# Redesigning a minibinder against a Campylobacter ABC transporter protein

The binder covered a surface where exposed leucine, phenylalanine and valine side chains lay among lysines and arginines. This patch of helices, loops and strands belonged to an ABC transporter domain-containing protein from Campylobacter.

Target: MAINFKNISKSYGDHLVLDNINTSFKEGQTTVIVGSSGCGKSTLLRCINLLEIPQSGTLEVDDRSVNFKEKLSSKELLEIRKKTGMVFQSFNLFPHLTALQNVTEAPIYVQKKDKNEAIKEAKELLAKVGLSHKEDTYPNRLSGGQAQRVAIARALAVNPYFLLLDEPTSALDPELEAEVLKVILSLAKEKKSMIIVTHNMNFARKIADRILFLDKSVIAFDGLVDEFFKSQNERIKSFISAMDI

Starting minibinder, 92 residues: SNEEKKLKKELEDAMSDLYYDKFFLNFYKITAEKRKDKETVKEIKKIQKEIEKLDERVDNGDKDYKKLIKEANELIEKIADVMLKFQRKVAQ

Here is the predicted structure of the unmutated complex.
């Protein structure tokens, strides 16, 4: 099954960020979205979990569909939001909850899972990201790399249709970045469905099955990772050259 | 009763929707802090305190479902308003 953008447009005032975007994201595939700062890559990702609401077009996520020109009910939005797990650049952990509580919150209160089962699964996810010893730790006592690994565990805990990662390492020192990248690479090996926004071209090259290049509010390239990095297109060559510096 | 079961389900749905609003509100607070928008941060923190009080009453088994649903829906509307206003600020 897929996530489909059908004629999706998003503006902030007079600034058009997404201009009639048409694309699909396939299950079991890692798609990496690249582009210059301000090109709309994070906006595109945030439209999928409805953190940002487009002005027009249709979003399809699994068996759910929303037309943004129609009146949107809270229930319709909730059903789409349940399908994805989001990882933010700034972690976005609830500061008054422990690492374990951050991971169990949605399973218990949104999915209405048995509390004991949710706790057991959350502990397994924290172990998966190497944080068994941090279950009772609050976010202000976690390193940035640890906080982001908790955020990944939280996103996985809802059994998402797609994992959405918005610049997951850009706020981290290189040594902490490596720990987070290892977790993300292991998820790709498990064939987790992922959509990643990053400016780290070395990481994109290692992890992507597909590159989606946004330029000036439109999709300028959509294809295999090797084709993107070997492209003779002058704009793509210029972008890659600028990012390597 | 059937009415009580219906109200309890309605409360559960509202609190589920409020989870995502809490999640997004925290993201907007972090963004506002980075932009040094102290007014937006203060407004969001006030709303976050109201949500915490509501969560506590629900967790403690408060059975005034109609009042709880009303308060949850009011918070959902407040959050939508704050997020929309902040999005317009960012666009300028």
């Amino acid at each position: 099954m897929a996530i489909n953008f059908k004629n999706i447009s998003k503006s902030y005032g007079d600034h058009l960020v997404l201009d009639n975007i048409n694309t699909s994201f396939k299950e079991g595939q890692t798609t990496v979205i690249v582009g210059s700062s301000g090109c709309g890559k994070s906006t595109l990702l945030r439209c999928i979990n409805l953190l940002e609401i487009p002005q027009s077009g249709t979003l399809e996520v699994d068996d759910r569909s929303v037309n943004f020109k129609e009146k949107l009910s809270s229930k319709e939005l909730l059903e789409i939001r349940k399908k994805t797990g989001m990882v933010f650049q700034s972690f976005n952990l609830f500061p008054h909850l422990t690492a374990l509580q951050n991971v169990t919150e949605a399973p218990i209160y949104v999915q209405k899972k048995d509390k004991n089962e949710a706790i057991k699964e959350a502990k397994e996810l924290l172990a998966k990201v190497g944080l068994s010893h941090k279950e009772d730790t609050y976010p202000n006592r976690l390193s940035g790399g640890q906080a982001q690994r908790v955020a990944i565990a939280r996103a996985l805990a809802v059994n998402p249709y797609f994992l959405l990662l918005d610049e997951p390492t850009s706020a981290l020192d290189p040594e902490l970045e490596a720990e987070v990248l290892k977790v993300i690479l292991s998820l790709a090996k498990e064939k987790k469905s992922m959509i990643i926004v990053t400016h780290n071209m070395n990481f994109a090259r290692k992890i992507a099955d597909r590159i989606l290049f946004l330029d000036k509010s439109v999709i300028a390239f959509d294809g295999l990772v090797d084709e993107f990095f070997k492209s003779q297109n002058e704009r793509i060559k210029s972008f890659i050259s600028a990012m390597d510096i | 009763s059937n009415e009580e079961k219906k109200l309890k389900k309605e409360l559960e749905d509202a609190m589920s929707d409020l989870y995502y609003d809490k999640f997004f509100l925290n993201f907007y607070k972090i963004t506002a802090e980075k932009r040094k928008d102290k007014e937006t941060v203060k407004e969001i923190k006030k709303i976050q305190k109201e949500i915490e009080k509501l969560d506590e009453r629900v967790d403690n088994g408060d059975k005034d479902y109609k009042k709880l649903i009303k308060e949850a829906n009011e918070l959902i509307e407040k959050i939508a308003d704050v997020m929309l206003k902040f999005q317009r600020k960012v666009a300028q």

Binder helix 1 supplied most of the starting interface, with a little help from helix 3. All structures and outcomes here were computed rather than measured, so real binding may differ. Each round altered the best design so far, called the template.

## Round 1: E12I/F23Y/A91T

Binder Glu12 touched target Lys112, Ala91 touched target Tyr12, and Phe23 nestled among target Met86, Phe88, Asn92, Phe94 and Arg154. The variant underperformed in silico. Tyr23 kept only Phe94 and Arg154, suggesting that its hydroxyl fitted poorly, although the other changes may have contributed.

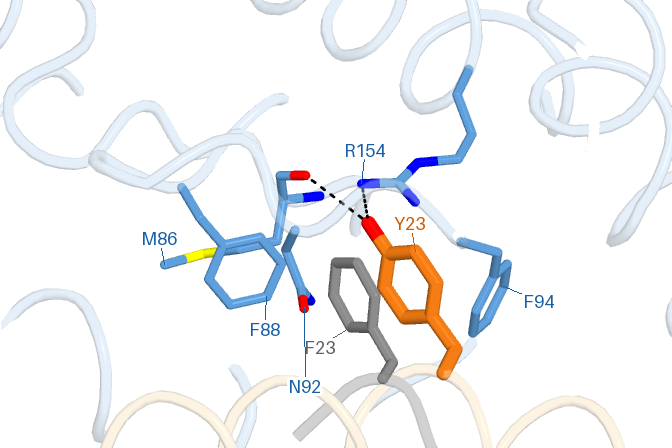
F23Y, with the old side chain gray, the new one orange, and target residues including Phe88, Phe94 and Arg154 blue. Only one of the repeated predictions is pictured each time, with dashes for its possible hydrogen bonds; a bond that most other predictions lack is treated as absent in the text.

## Round 2: Y20L/A80M/Q87M

Binder Tyr20 lay against target Leu78, Arg81, Lys82 and Val110. On helix 3, Ala80 had no lasting partner, and Gln87 hydrogen-bonded to target Glu52. These changes were predicted to boost binding greatly, and the variant became the template.

Leu20 kept the tyrosine's neighbors. Met80 reached target Leu72, Ser74 and Leu77, while Met87 met target Leu51, Glu52 and Ile53. The flexible methionines probably buried more nonpolar surface, but no change was tested alone.

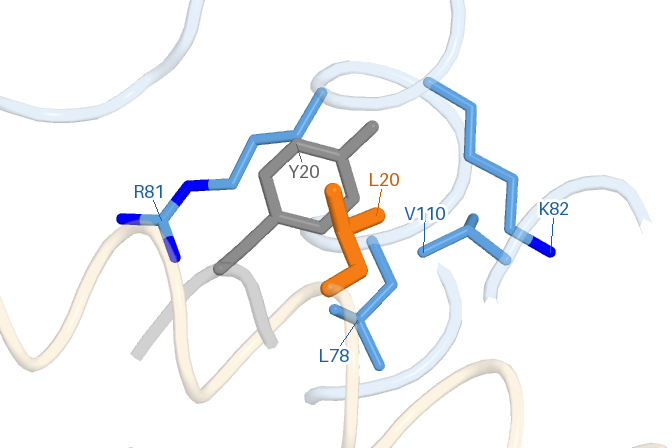
Y20L among target Leu78, Arg81, Lys82 and Val110.

## Round 3: Y19R/F24Y/F27Y

In the template, Tyr19 touched target Tyr109, Phe24 touched target Leu51 and Arg81, and Phe27 touched target Leu51 and Phe88. The variant outperformed it in silico, and all three changes were carried forward.

Those contacts persisted and Tyr24 added target Phe88, although position 27 lost a backbone hydrogen bond to target Asn92. The tyrosines may have preserved ring packing while offering polar tips to a partly charged surface.

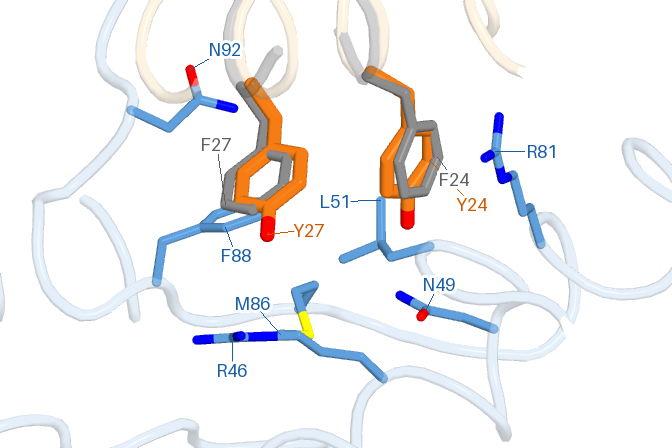
F24Y/F27Y near target Leu51, Arg81, Phe88 and Asn92.

## Round 4: D13N/L20D/D21E

Binder Asp13 formed a salt bridge with target Lys112, Leu20 rested against target Leu78, Lys82 and Val110, and Asp21 grazed target Leu78 and Arg81. Predicted binding diminished sharply.

Glu21 paired with Arg81, but Asn13 lost the bridge and Asp20 kept only Val110. Placing a carboxylate where leucine had covered nonpolar surface was probably costly.

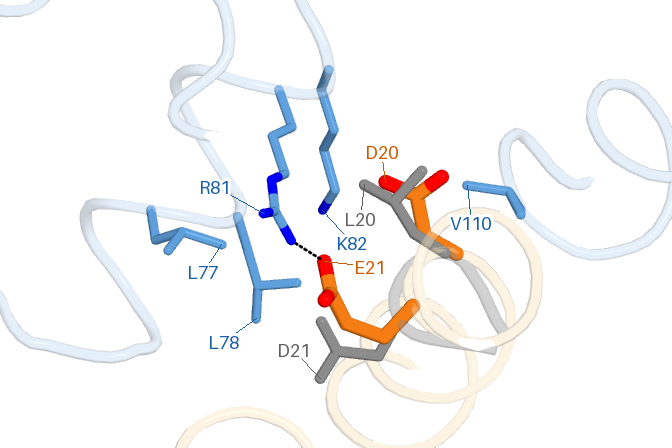
L20D/D21E beside target Leu78, Arg81, Lys82 and Val110.

## Round 5: R19L/N26L/A91S

Binder Arg19 leaned on target Tyr109, Asn26 hydrogen-bonded to target Asn92, and Ala91 shared a backbone hydrogen bond with target Gly13. This combination underperformed in silico.

Leu19 broadened its contacts and Ser91 bonded to target Lys10. However, Leu26 could not replace the amide's hydrogen bond, and binder Leu20 left target Val110, losses that perhaps outweighed the gains.

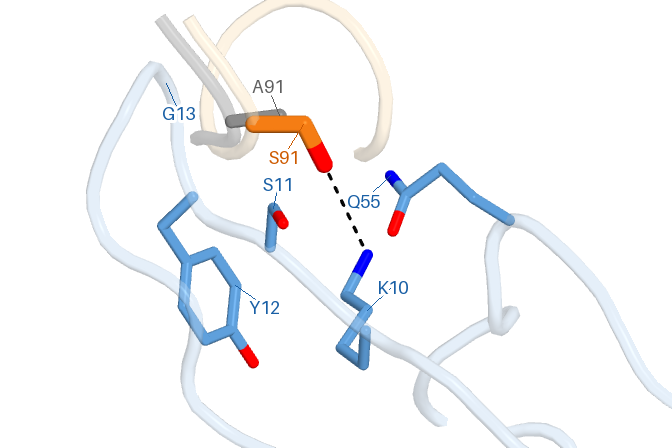
A91S near target Lys10, Tyr12 and Gly13.

## Round 6: S16D/Y24Q/L84Q

Binder Ser16 hydrogen-bonded to the backbone of target Val110, Tyr24 contacted target Leu51, Arg81 and Phe88, and Leu84 brushed target Ile53. The variant underperformed badly in silico. Its placement was too uncertain for contacts to be read, though losing both an aromatic ring and a small hydrogen-bond donor was a plausible cause.

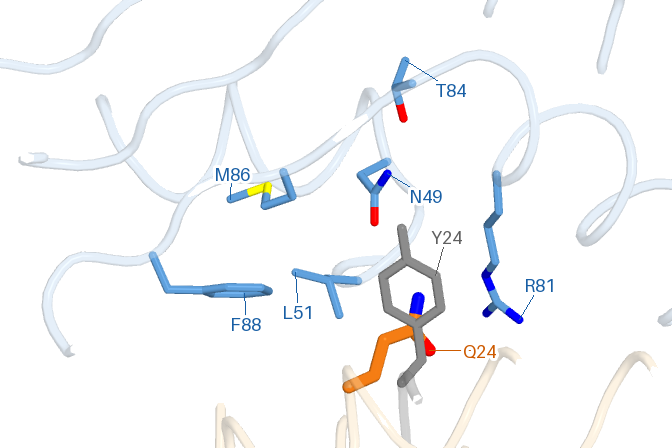
Y24Q with target Leu51, Arg81 and Phe88.

## Round 7: S16Q/Y24W/A91I

Binder Ser16 and Ala91 bonded to the target backbone at Val110 and Gly13, with Tyr24 between them on target Leu51, Arg81 and Phe88. The changes were predicted to diminish binding greatly.

Trp24 added target Met86, but both hydrogen bonds vanished. Bulkier residues may have prevented a close approach to the target backbone.

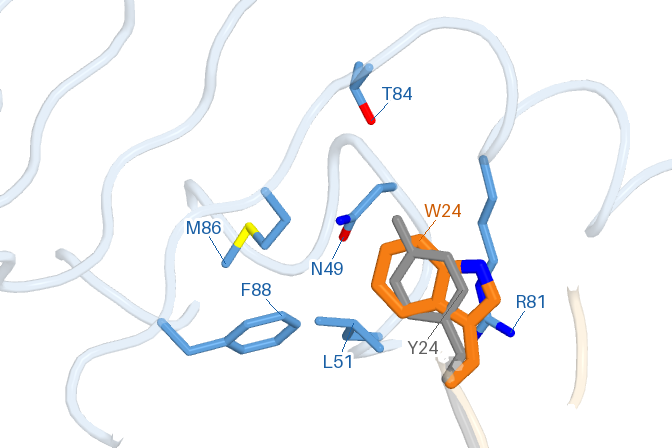
Y24W among target Leu51, Arg81, Met86 and Phe88.

## Round 8: D17I/E77I/A91Y

Binder Asp17 paired with target Lys82, while Glu77 and Ala91 hydrogen-bonded to target Ser74 and Gly13, respectively. In silico, the result underperformed by a wide margin.

Tyr91 reached target Tyr12, His15, Val17 and Thr43, yet all three original polar links disappeared. The added packing apparently could not compensate.

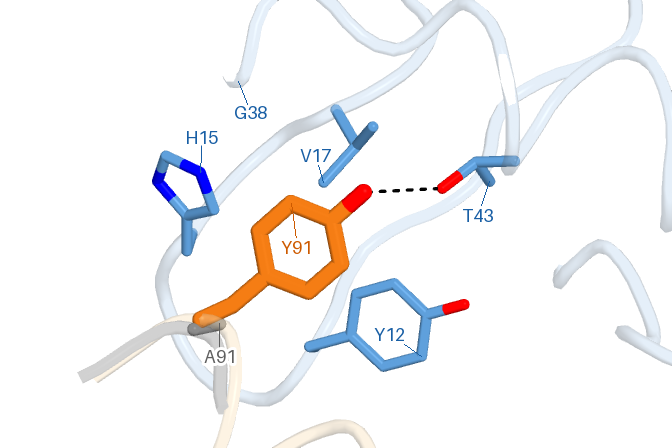
A91Y near target Tyr12, His15, Val17 and Thr43, with the old binder overlaid on the new pose.

## Round 9: D21Q/Y27V/V90L

Binder Asp21 skimmed target Leu78 and Arg81, Tyr27 covered target Leu51 and Phe88, and Val90 met target Tyr12. Modelled binding diminished.

Val27 and Leu90 kept the same partners, and Gln21 bonded to Arg81, but binder Tyr24 lost Phe88. Valine possibly filled the space less fully than a ring.

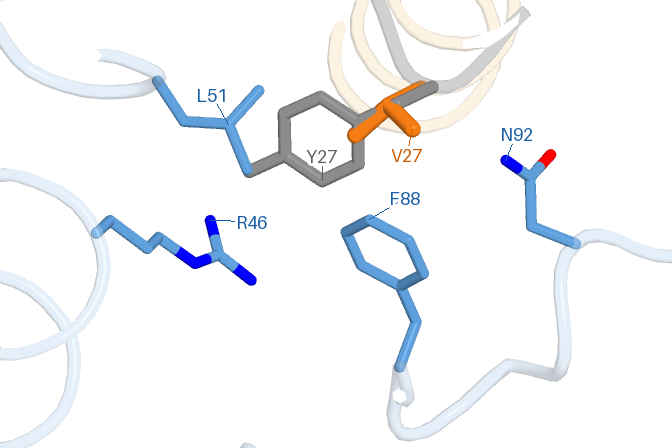
Y27V beside target Leu51 and Phe88.

## Round 10: L20Y/N26Q/M87E

Binder Leu20 contacted target Leu78, Lys82 and Val110, Asn26 bonded to target Asn92, and Met87 lay on target Ile53. The variant heavily underperformed the template in silico.

The restored Tyr20 bonded to the backbone of target Arg81, and Glu87 paired with target Lys10. Losing the Ile53 packing and the Asn92 bond may have mattered more.

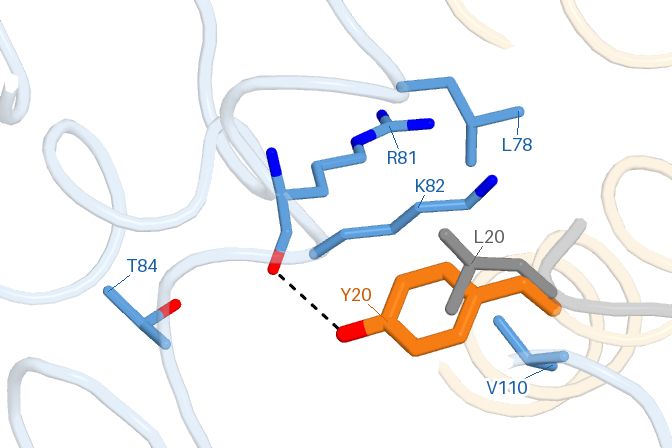
L20Y among target Leu78, Arg81, Lys82 and Val110.

## Round 11: F23L/E77M/V90T

Binder Phe23 sat against target Phe88, Phe94 and Arg154, Glu77 bonded to target Ser74, and Val90 touched target Tyr12. Together, the changes were predicted to diminish binding.

Leu23 kept both phenylalanines but lost Arg154, Met77 gave up the hydrogen bond, and Thr90 had no stable partner. Several small losses probably added up.

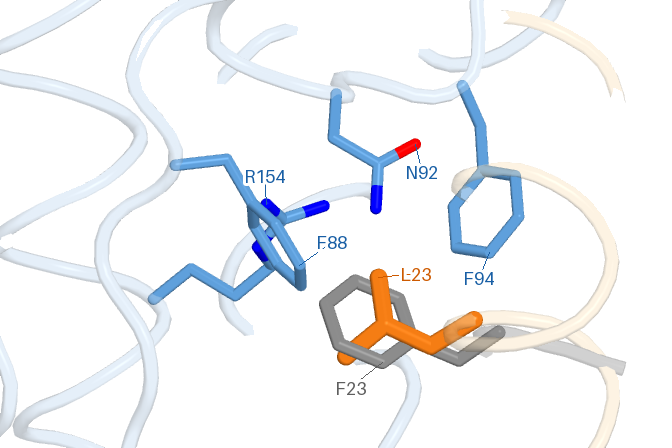
F23L near target Phe88, Asn92, Phe94 and Arg154.

## Round 12: D17S/L20N/A91E

Binder Asp17 and Leu20 both engaged target Leu78 and Lys82, while Ala91 bonded to target Gly13. This set underperformed in silico.

Glu91 gained a salt bridge to target Lys10, but neither Ser17 nor Asn20 held Lys82. A new charge pair at the edge seemingly did not repay weaker contact along helix 1.

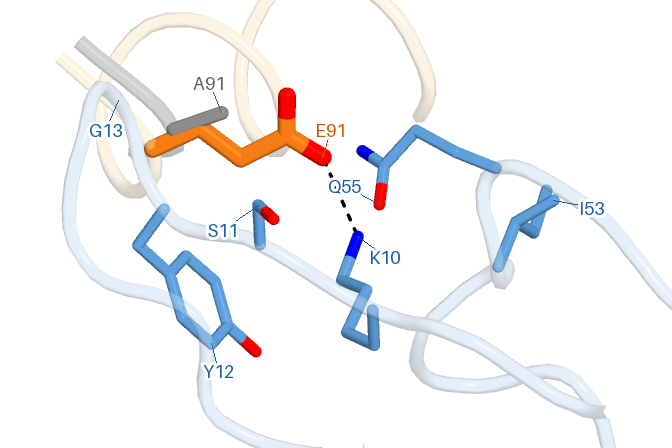
A91E beside target Lys10, Tyr12 and Gly13.

## Round 13: E12A/D13Q/K22N

Binder Asp13 paired with target Lys112, which Glu12 only grazed, and Lys22 lightly touched target Phe94. Binding was predicted to diminish.

The salt bridge disappeared, as did the bond from binder Asn26 to target Asn92. Removing two acids near a lysine likely weakened the electrostatic attraction.

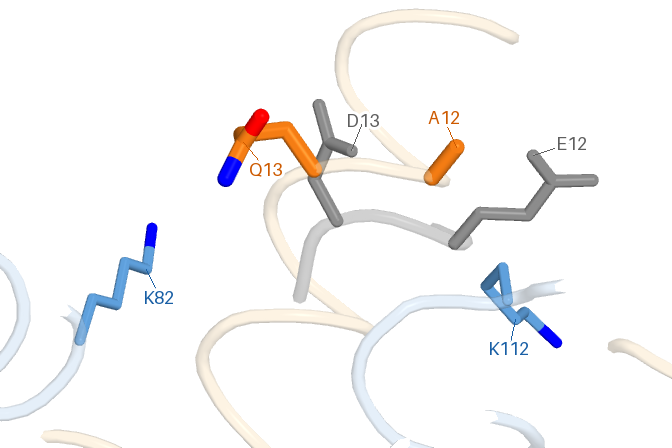
E12A/D13Q with target Lys82 and Lys112.

## Round 14: D17T/F23N/A91S

Binder Asp17 bridged to target Lys82, Phe23 occupied the target's Phe88, Phe94 and Arg154 cluster, and Ala91 bonded to target Gly13. The design underperformed severely in silico.

Ser91 kept its backbone bond and Asn23 bonded to Arg154, but Asn23 lost Phe88 and Thr17 lost the bridge. A small amide was probably a poor substitute for the ring.

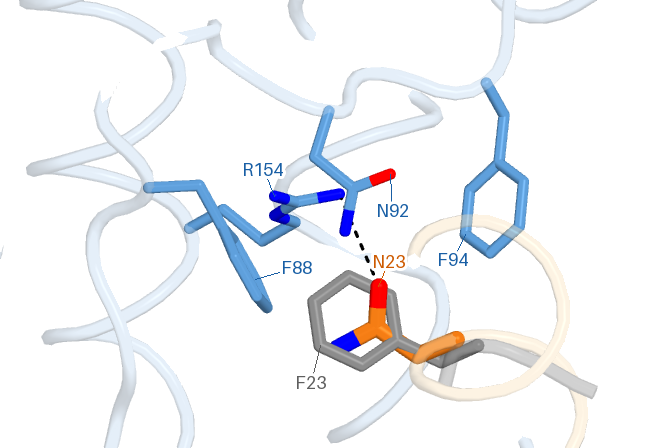
F23N among target Phe88, Phe94 and Arg154.

## Round 15: S16L/L20R/K22M

Binder Ser16 bonded to target Val110, Leu20 spanned target Leu78, Lys82 and Val110, and Lys22 brushed target Phe94. Computed binding diminished steeply.

Leu16 lost the hydrogen bond, Arg20 retained only Lys82, and Met22 remained peripheral. Binder Asp17 also lost its salt bridge, perhaps because arginine brought positive charge into an already basic patch.

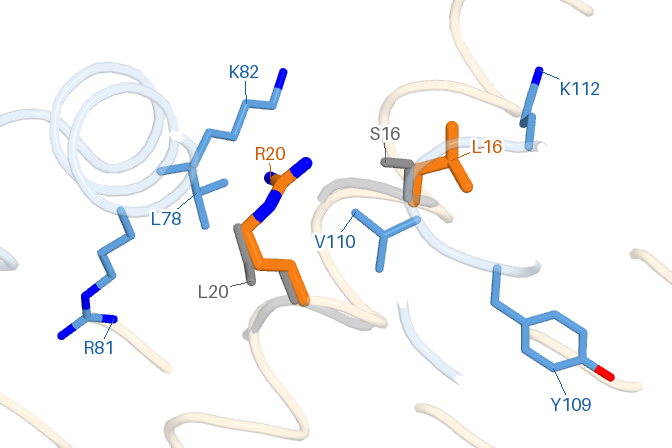
S16L/L20R near target Leu78, Lys82, Val110 and Lys112.

## Round 16: F23Y/E77H/M83V

Binder Phe23 contacted target Phe88, Phe94 and Arg154, Glu77 bonded to target Ser74, and Met83 rested on target Leu77. The variant underperformed greatly in silico.

Tyr23 kept its neighbors and added a hydrogen bond to Arg154, whereas His77 and Val83 made no lasting contact. This pointed toward a loosened helix 3, without ruling out a cost from the tyrosine.

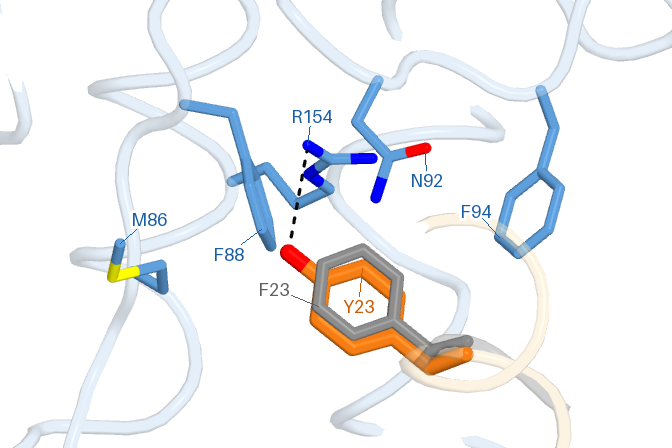
F23Y beside target Phe88, Phe94 and Arg154.

## What the predictions favored

The best design came from round 3 and carried Y19R/Y20L/F24Y/F27Y/A80M/Q87M. It far outperformed the starting binder in silico, with a confidently modelled interface.

Final sequence: SNEEKKLKKELEDAMSDLRLDKFYLNYYKITAEKRKDKETVKEIKKIQKEIEKLDERVDNGDKDYKKLIKEANELIEKIMDVMLKFMRKVAQ

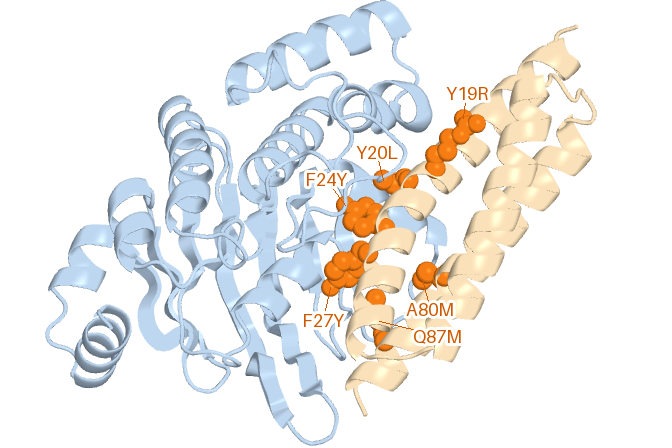
The final complex, with the target pale blue, the binder pale orange, and side chains differing from the start as orange spheres.

Because changes always came in groups, the preferences at single positions remained inferences. On binder helix 1, the predictions favored a nonpolar and aromatic core: Leu20 against target Leu78 and Val110, Phe23 against target Phe88 and Phe94, and Tyr24 and Tyr27 over target Leu51 and Phe88. Around it, they favored acids at binder positions 13 and 17 for target Lys112 and Lys82, a small donor at 16 for the target backbone, and asparagine at 26 for target Asn92.

On helix 3, they favored long nonpolar side chains at 80, 83 and 87 to reach target Leu72, Leu77 and Ile53, along with binder Glu77, Val90 and a small Ala91. The changes to avoid were polar or charged residues at binder position 20, bulk at 16 or 91, and loss of the rings at 23, 24 or 27. New contacts gained at the expense of these generally came with weaker predicted binding.